# Side-chain swaps in a minibinder against a Desulfuromonadales metallopeptidase

The surface covered by the binder on its target, a metallopeptidase family protein from Desulfuromonadales, was formed mainly by helices and adjoining loops. It was rich in acidic side chains, with hydrophobic patches between them. The binder was a helical protein of 73 residues. All structures and binding outcomes described here were computed predictions, not measurements.

Target sequence: MVKRRSFEERIEEVVSGLPEEYAGRLDNLVFIVEERPDAEKLAALGFDAPEELLGYYDGIPLTERTHDQVSYGPDRIYLFRRAIEEESKVSGLPLQRVIRETMWHEIAHYFGFSEEEMDPIEAQWLGGE

Starting binder sequence: NKIKKIIFYILWRAKRRLVRAFPGLSEEEIKAFIKKVRKVVEKMTEEELKRMLSKLYNKVSLEYLLDIVEKNQ

Co-folded model of the target and the binder:
């Protein structure tokens, strides 16, 4: 019997698909699924519509942390279900791929990778599957 | 810089849609092109960034992005 995977199960698949050296470094990071970003978050980031923001890393990247900036709670990556589903629809790509690309983009920010480093890092992460 | 981060996010999102819109270009070609756009954005002044963001809100177009790369390289 084939069961439809939940959004949360798909997130877990993406995390488990990361190369071991990166997957083990996500200890203080949580993924939070919301239907859409709140209006305050959209306005603060300069977007007009909820479909424009698929995910968002809220924290201080690991490479920018100092010893006295120890967090008292985990950093958060938000994933916005409606925007991700819409992106899958308009792009024609599978939902799992859009979730993966969105999560990898925010995880890369968590690790402190620049936008220039994103494409090489994504290629490395695909090879680790 | 907040405006630069928004522009980078829009460009990252646009890669998927550009691949679909221009089937004669490979995904790698579009990625390389977006990388060139990002390099130009890294060097923009605050006023240039505001102007670019305003145009991107109307619609991301390959023609506009080509113009950005050509005039700065």
């Amino acid at each position: 019997m084939v069961k439809r995977r939940s959004f949360e199960e798909r997130i877990e698949e993406v995390v488990s698909g990361l190369p071991e050296e990166y997957a083990g470094r996500l200890d203080n990071l949580v993924f939070i699924v919301e239907e859409r970003p709140d209006a305050e978050k959209l306005a603060a980031l300069g977007f007009d519509a909820p479909e424009e923001l698929l995910g968002y890393y809220d924290g201080i990247p690991l490479t920018e942390r100092t010893h006295d900036q120890v967090s008292y709670g985990p950093d958060r990556i938000y994933l916005f279900r409606r925007a991700i589903e819409e992106e899958s629809k308009v792009s024609g790509l599978p939902l799992q791929r859009v979730i993966r690309e969105t999560m990898w983009h925010e995880i890369a920010h968590y690790f402190g990778f620049s936008e220039e480093e994103m494409d090489p890092i994504e290629a490395q992460w695909l090879g680790g599957e | 810089n907040k405006i630069k981060k928004i522009i980078f996010y829009i460009l990252w999102r646009a890669k998927r849609r550009l691949v679909r819109a221009f089937p004669g270009l490979s995904e790698e070609e579009i990625k390389a092109f977006i990388k060139k756009v990002r390099k130009v954005v890294e060097k923009m002044t605050e006023e240039e960034l505001k102007r670019m963001l305003s145009k991107l809100y109307n619609k991301v177009s390959l023609e506009y992005l080509l113009d950005i790369v050509e005039k700065n390289q």

Binder helix 1 made most of the starting contacts, running from target L45 and F47, past H105, to the loop bearing L93. Helix 2 faced target R97 and the acidic E115, E116 and D119, while helix 3 touched target G46. All swaps were in the binder, and each mutant was compared with its parent, the best design up to that point.

## The middle of helix 1 and the charged face of helix 2

I6M+Y9R+R13H+E27N was strongly disfavored by the calculation. In the parent, binder I6 rested on target L45 and F47, and binder Y9 lay against target F47, L53 and H105 while hydrogen bonding to the L54 backbone. Binder R13 bonded to the backbone of target E52, and binder E27 formed a salt bridge with target R97. The mutant could not be placed reliably, and the loss could not be assigned to any one swap.

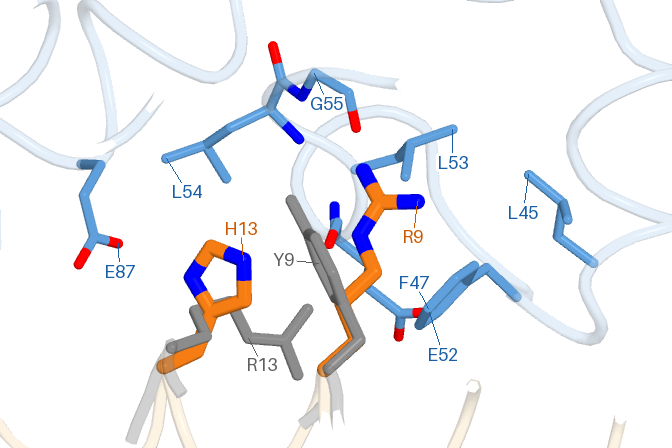
Y9R and R13H overlaid on the parent's pose near target F47, E52 and L54, with old side chains in gray, new ones in orange and target residues in blue. Here and below, any dashes link polar atoms that lie close in one sampled model; the description keeps to bonds found in a majority of the models.

With Y9V+R38L, predicted binding was greatly reduced, and no dependable binding mode emerged. Valine was probably too short to fill the tyrosine site, and leucine could not reproduce the salt bridges from binder R38 to target E116 and D119.

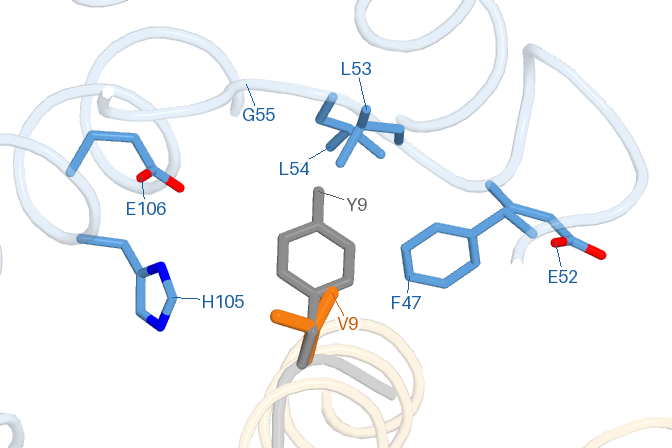
Y9V overlaid on the parent's pose, with target F47, L53, L54 and H105.

Y9L+W12K was predicted to be very harmful. Binder W12 had laid its indole ring against target E101, T102 and H105. The mutant's position was uncertain, but the removal of both aromatic rings may have outweighed any attraction between lysine and the acidic surface.

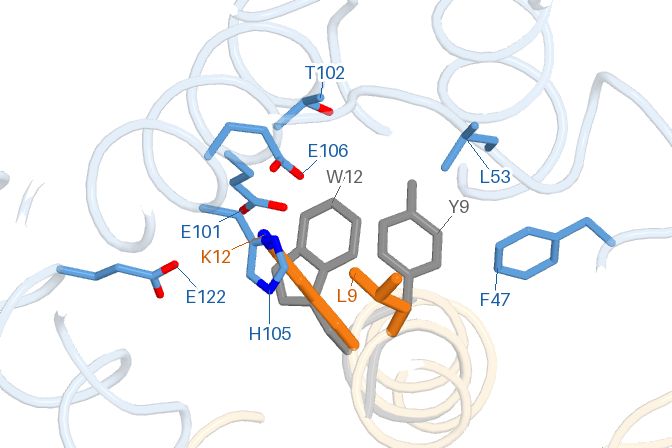
Y9L and W12K superimposed on the parent's pose, beside target F47, E101, T102 and H105.

The calculation disfavored R13Y+K35R and left its placement unresolved. Binder R13 had both leaned on target E52 and bonded to its backbone, whereas binder K35 had only grazed target E116. A rigid, neutral ring may have suited this acidic site less well than arginine, although the swaps were not separated.

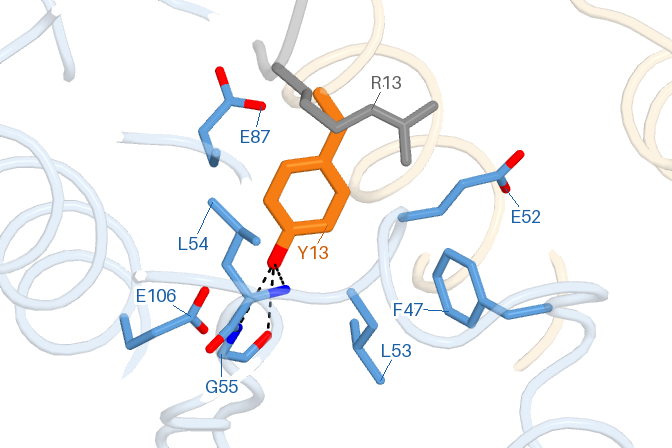
R13Y with target F47, E52, L54 and E87.

R13H+K15Q was predicted to destabilize the complex severely. No reliable model showed the new contacts. Histidine, being shorter than arginine, may have failed to reach the target E52 backbone, and neutral glutamine could not keep the salt bridge between binder K15 and target D119.

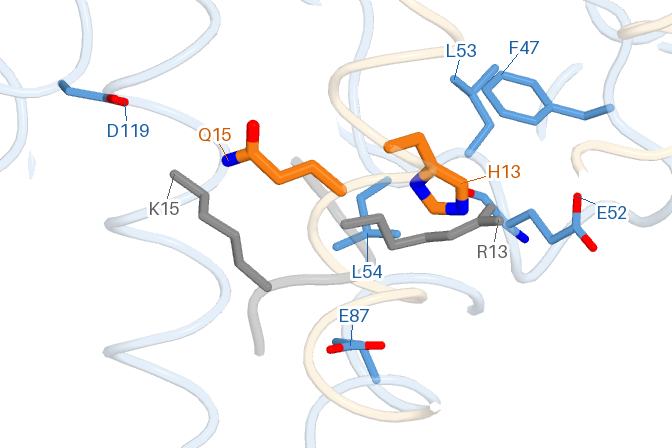
R13H and K15Q with target E52, E87 and D119.

Y9L+I10V sharply reduced predicted binding and gave no trustworthy arrangement of the chains. Binder Y9 and I10 had both touched target F47. The replacements were hydrophobic but smaller, suggesting that hydrophobicity alone was insufficient at this patch.

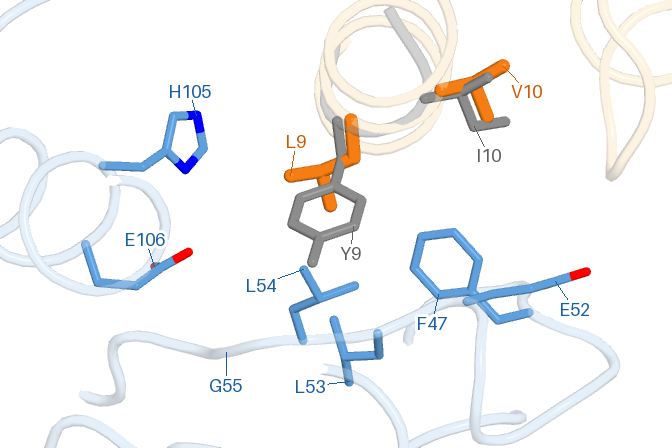
Y9L and I10V overlaid on the parent's pose, near target F47, L53 and H105.

I6L+Y9F+W12R+K31E was heavily disfavored by the calculation, and its geometry remained uncertain. Phenylalanine kept a ring at binder position 9 but lacked the hydroxyl, while arginine replaced the broad indole at position 12. Binder K31 had touched target D119, which a glutamate might repel. These accompanying changes obscured the value of the hydroxyl itself.

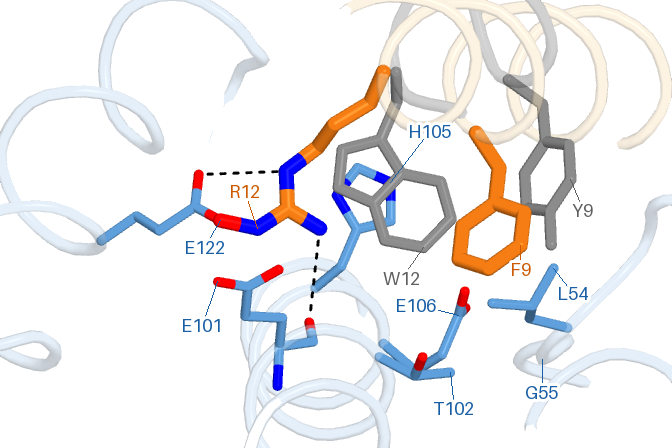
Y9F and W12R among target L54, E101, T102 and H105.

For Y9H+E27D, predicted binding was much reduced. Both swaps retained some of the original chemistry but shortened the side chain. The links to the target L54 backbone and to target R97 may have required the full reach, though the model was too uncertain to show this.

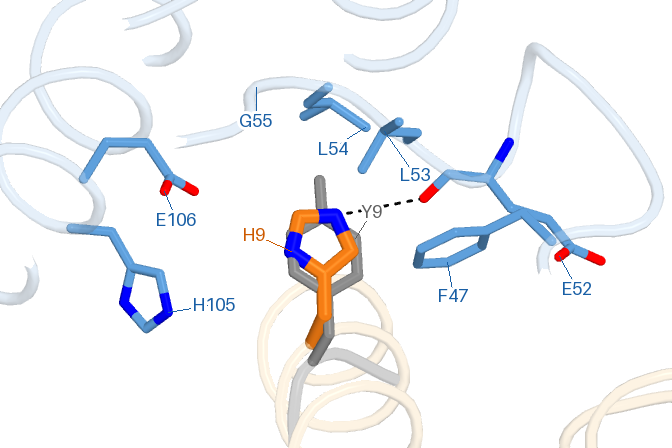
Y9H with target F47, L53, L54 and H105.

Y9E+K31Y was predicted to be harmful. It put a carboxylate in place of the ring beside target F47 and L53 and removed a positive charge near target D119, both plausibly unsuited to an acidic partner. This mutant also lacked a reliable placement, and the starting design remained the parent.

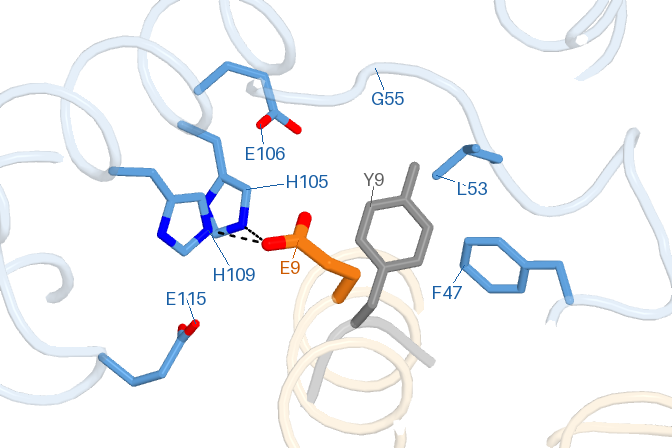
Y9E with target F47, L53, H105 and E106.

## The two ends of helix 1 and their surroundings

R16L+V19Y was strongly favored by the calculation and became the parent. Binder R16 had formed salt bridges with target E87 and E101; leucine gave these up and lay against target L93 and E101. Binder V19 had made no consistent contact, whereas tyrosine reached target L93 and R97. Elsewhere, binder I6 gained contact with target G46, binder W12 met target L54, and binder R13 bonded to the target E51 backbone, while binder R20 lost its bond to the target V90 backbone. Nonpolar coverage of target L93 was probably worth more than the salt bridges, but neither swap was tested alone.

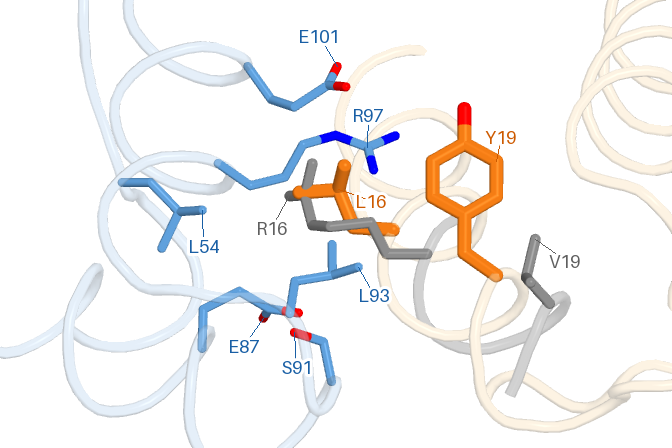
R16L and V19Y with target E87, L93, R97 and E101.

I6T+F8Y improved predicted binding, and both swaps were carried forward. Like isoleucine, threonine touched target L45 and F47, and it added a hydrogen bond to the L45 backbone, although contact with target G46 lapsed. The ring at binder position 8 stayed on target E115. Binder K2 and R20 gained bonds to the backbones of target A43 and G92, respectively, and R20 no longer sat near the like-charged target R97. Binder Y9 picked up target L45, while binder Y57 left target D48. The added backbone bonds offered a plausible explanation.

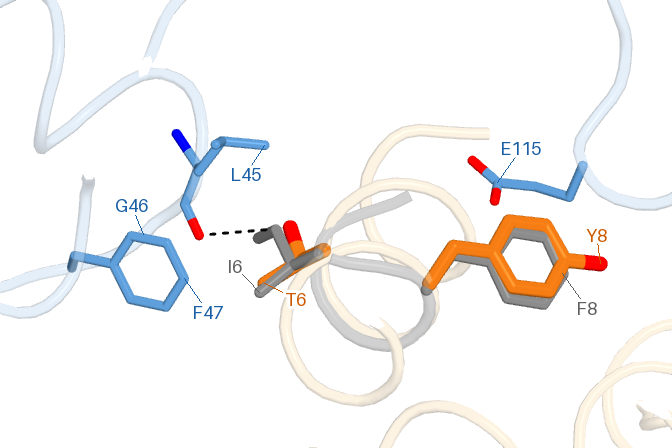
I6T and F8Y with target L45, G46, F47 and E115.

L16Y+E27L was predicted to destabilize the complex markedly. Tyrosine still touched target L93 but exchanged E101 for E87, and leucine at binder position 27 made only glancing contacts in place of the salt bridge to target R97. Binder K2, T6 and W12 also lost their respective contacts with target A43, F47 and L54, perhaps because the larger ring or the missing charge pair altered the seating of helix 1.

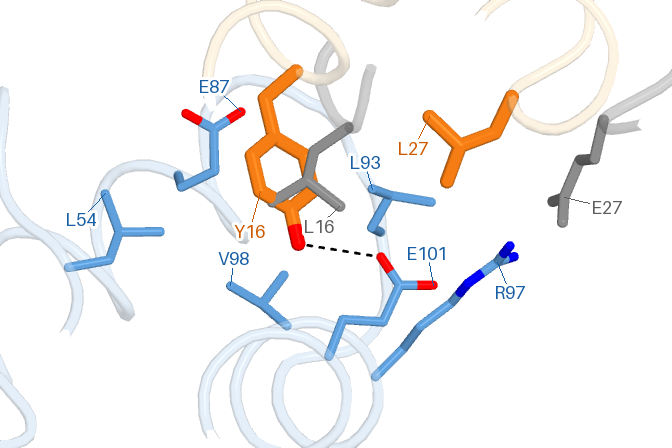
L16Y and E27L with target E87, L93, R97 and E101.

The calculation strongly disfavored Y8N+W12N+K15Y+R17N, for which it found no convincing binding mode. In the parent, binder Y8 covered target E115, binder W12 spanned target L54, E101, T102 and H105, and binder R17 paired with target E87. Short asparagines probably could not replace these contacts. Binder K15 had by then only brushed target D119.

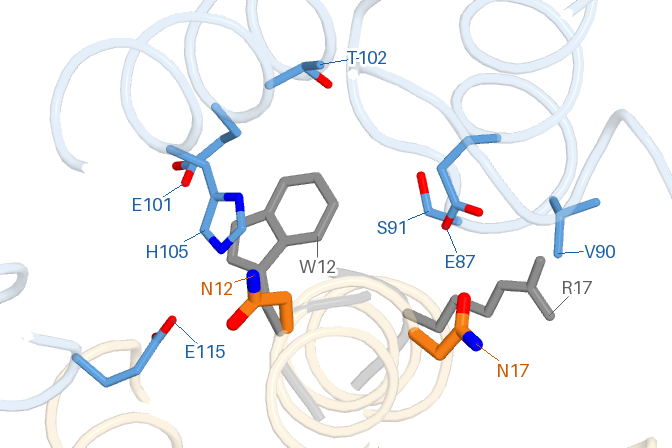
W12N and R17N superimposed on the parent's pose, with target E87, V90, E101 and H105.

K2Q+L18F+R20K+F33L was predicted to be helpful and was adopted as the parent. Binder Q2 bonded to the backbone of target A44, where lysine had bonded to target A43 and touched A44 and L45. Binder K20 lay on target G92 and L93 without arginine's backbone bond. Binder positions 18 and 33 made no persistent target contact before or after. The contacts did not explain the gain.

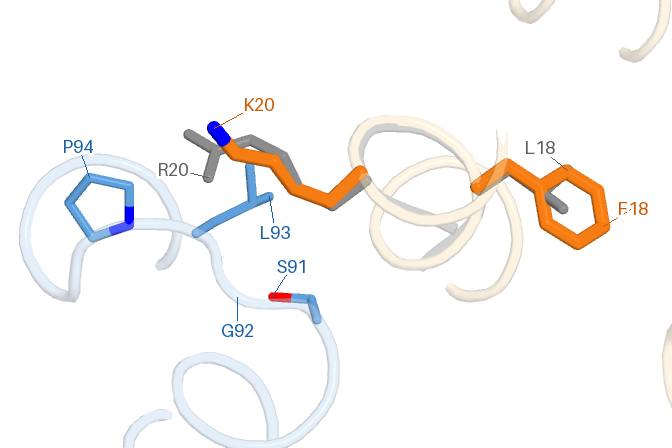
R20K and L18F shown with target S91, G92, L93 and P94.

## The flank around target R97 and the edge of helix 3

Predicted binding was reduced by E27Y+K39R. Tyrosine only skimmed target R97, E101 and E122, in place of glutamate's salt bridge, and binder Y19 lost its contact with target R97 as well. Binder position 39 gave up just a marginal contact with target E116, so the changes around R97 seemed the likelier cause.

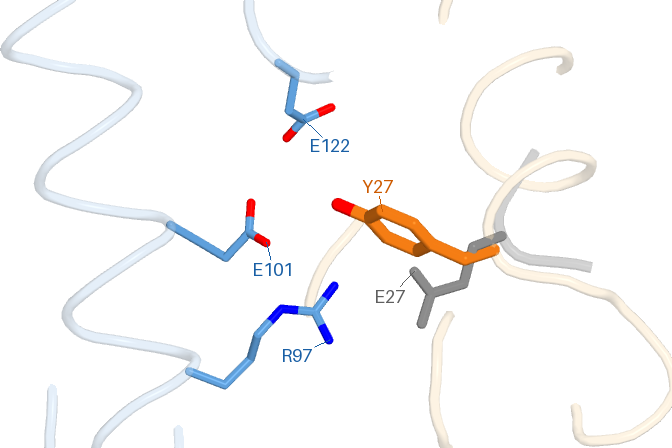
E27Y with target R97, E101 and E122.

Y19M+E27I was disfavored by the calculation. Methionine kept contact with target L93 but not R97, and isoleucine made no lasting contact. New interactions of binder Y9, K15 and L16 with target G55, E122 and E87, respectively, apparently did not compensate for the release of R97.

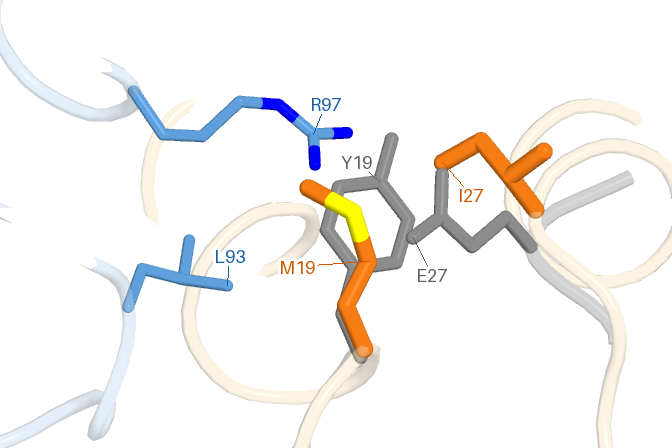
Y19M and E27I with target L93 and R97.

Y19Q+E27K+R38S+Y57H was predicted to be highly harmful. Glutamine lost the ring's contacts with target L93 and R97, lysine placed a like charge beside R97, and serine lost both the contact with target E115 and the salt bridge to D119. Binder Y57 had scarcely reached target E52, whereas histidine bonded to it and to the target G46 backbone and touched F47 and D48. Contacts along helix 1 also shifted. The losses probably outweighed any benefit from histidine, whose own effect remained unknown.

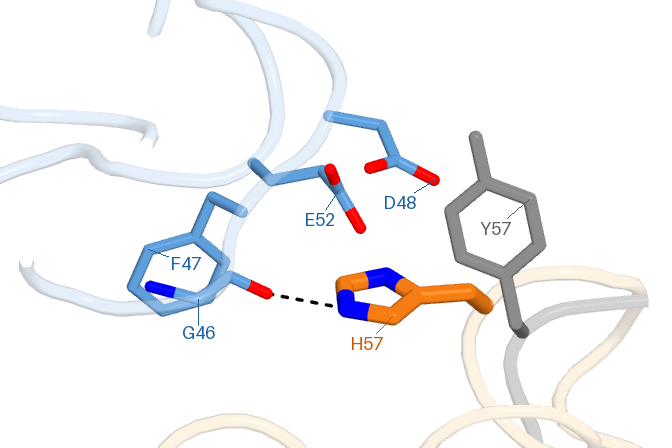
Y57H with target G46, F47, D48 and E52.

## The interface as a whole

The best design was the K2Q+L18F+R20K+F33L mutant, which also inherited R16L+V19Y and I6T+F8Y. Its predicted binding was greatly improved over the start, and its interface was modelled with confidence.

Final binder sequence: NQIKKTIYYILWRAKLRFYKAFPGLSEEEIKALIKKVRKVVEKMTEEELKRMLSKLYNKVSLEYLLDIVEKNQ

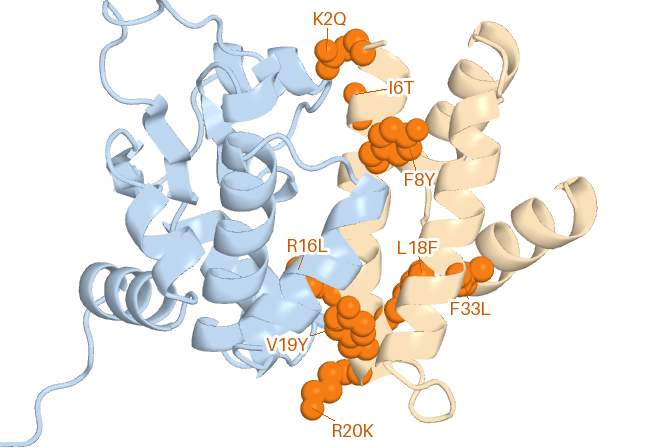
The final complex, with the target in pale blue, the binder in pale orange and the side chains that differ from the start as orange spheres.

The predictions favored a helix 1 with an aromatic center: binder Y9 against target F47, L53 and H105 and bonded to the L54 backbone, and binder W12 against target L54, E101, T102 and H105. Toward one end, they favored a small hydrogen-bonding residue, binder T6, at target L45, introduced together with Y8. Toward the other, they favored binder leucine 16 with tyrosine 19 over target L93. Long charged side chains were retained around this core, with binder R13 at target E52 and binder R17, E27 and R38 paired with target E87, R97 and D119, respectively.

The calculation disfavored every mutant that replaced binder Y9, W12, R13 or E27, although each also carried other swaps. Within that limit, the predictions argued against shrinking the central rings or replacing them with charged residues, against removing the arginines that faced target acids, and against giving up the glutamate opposite target R97.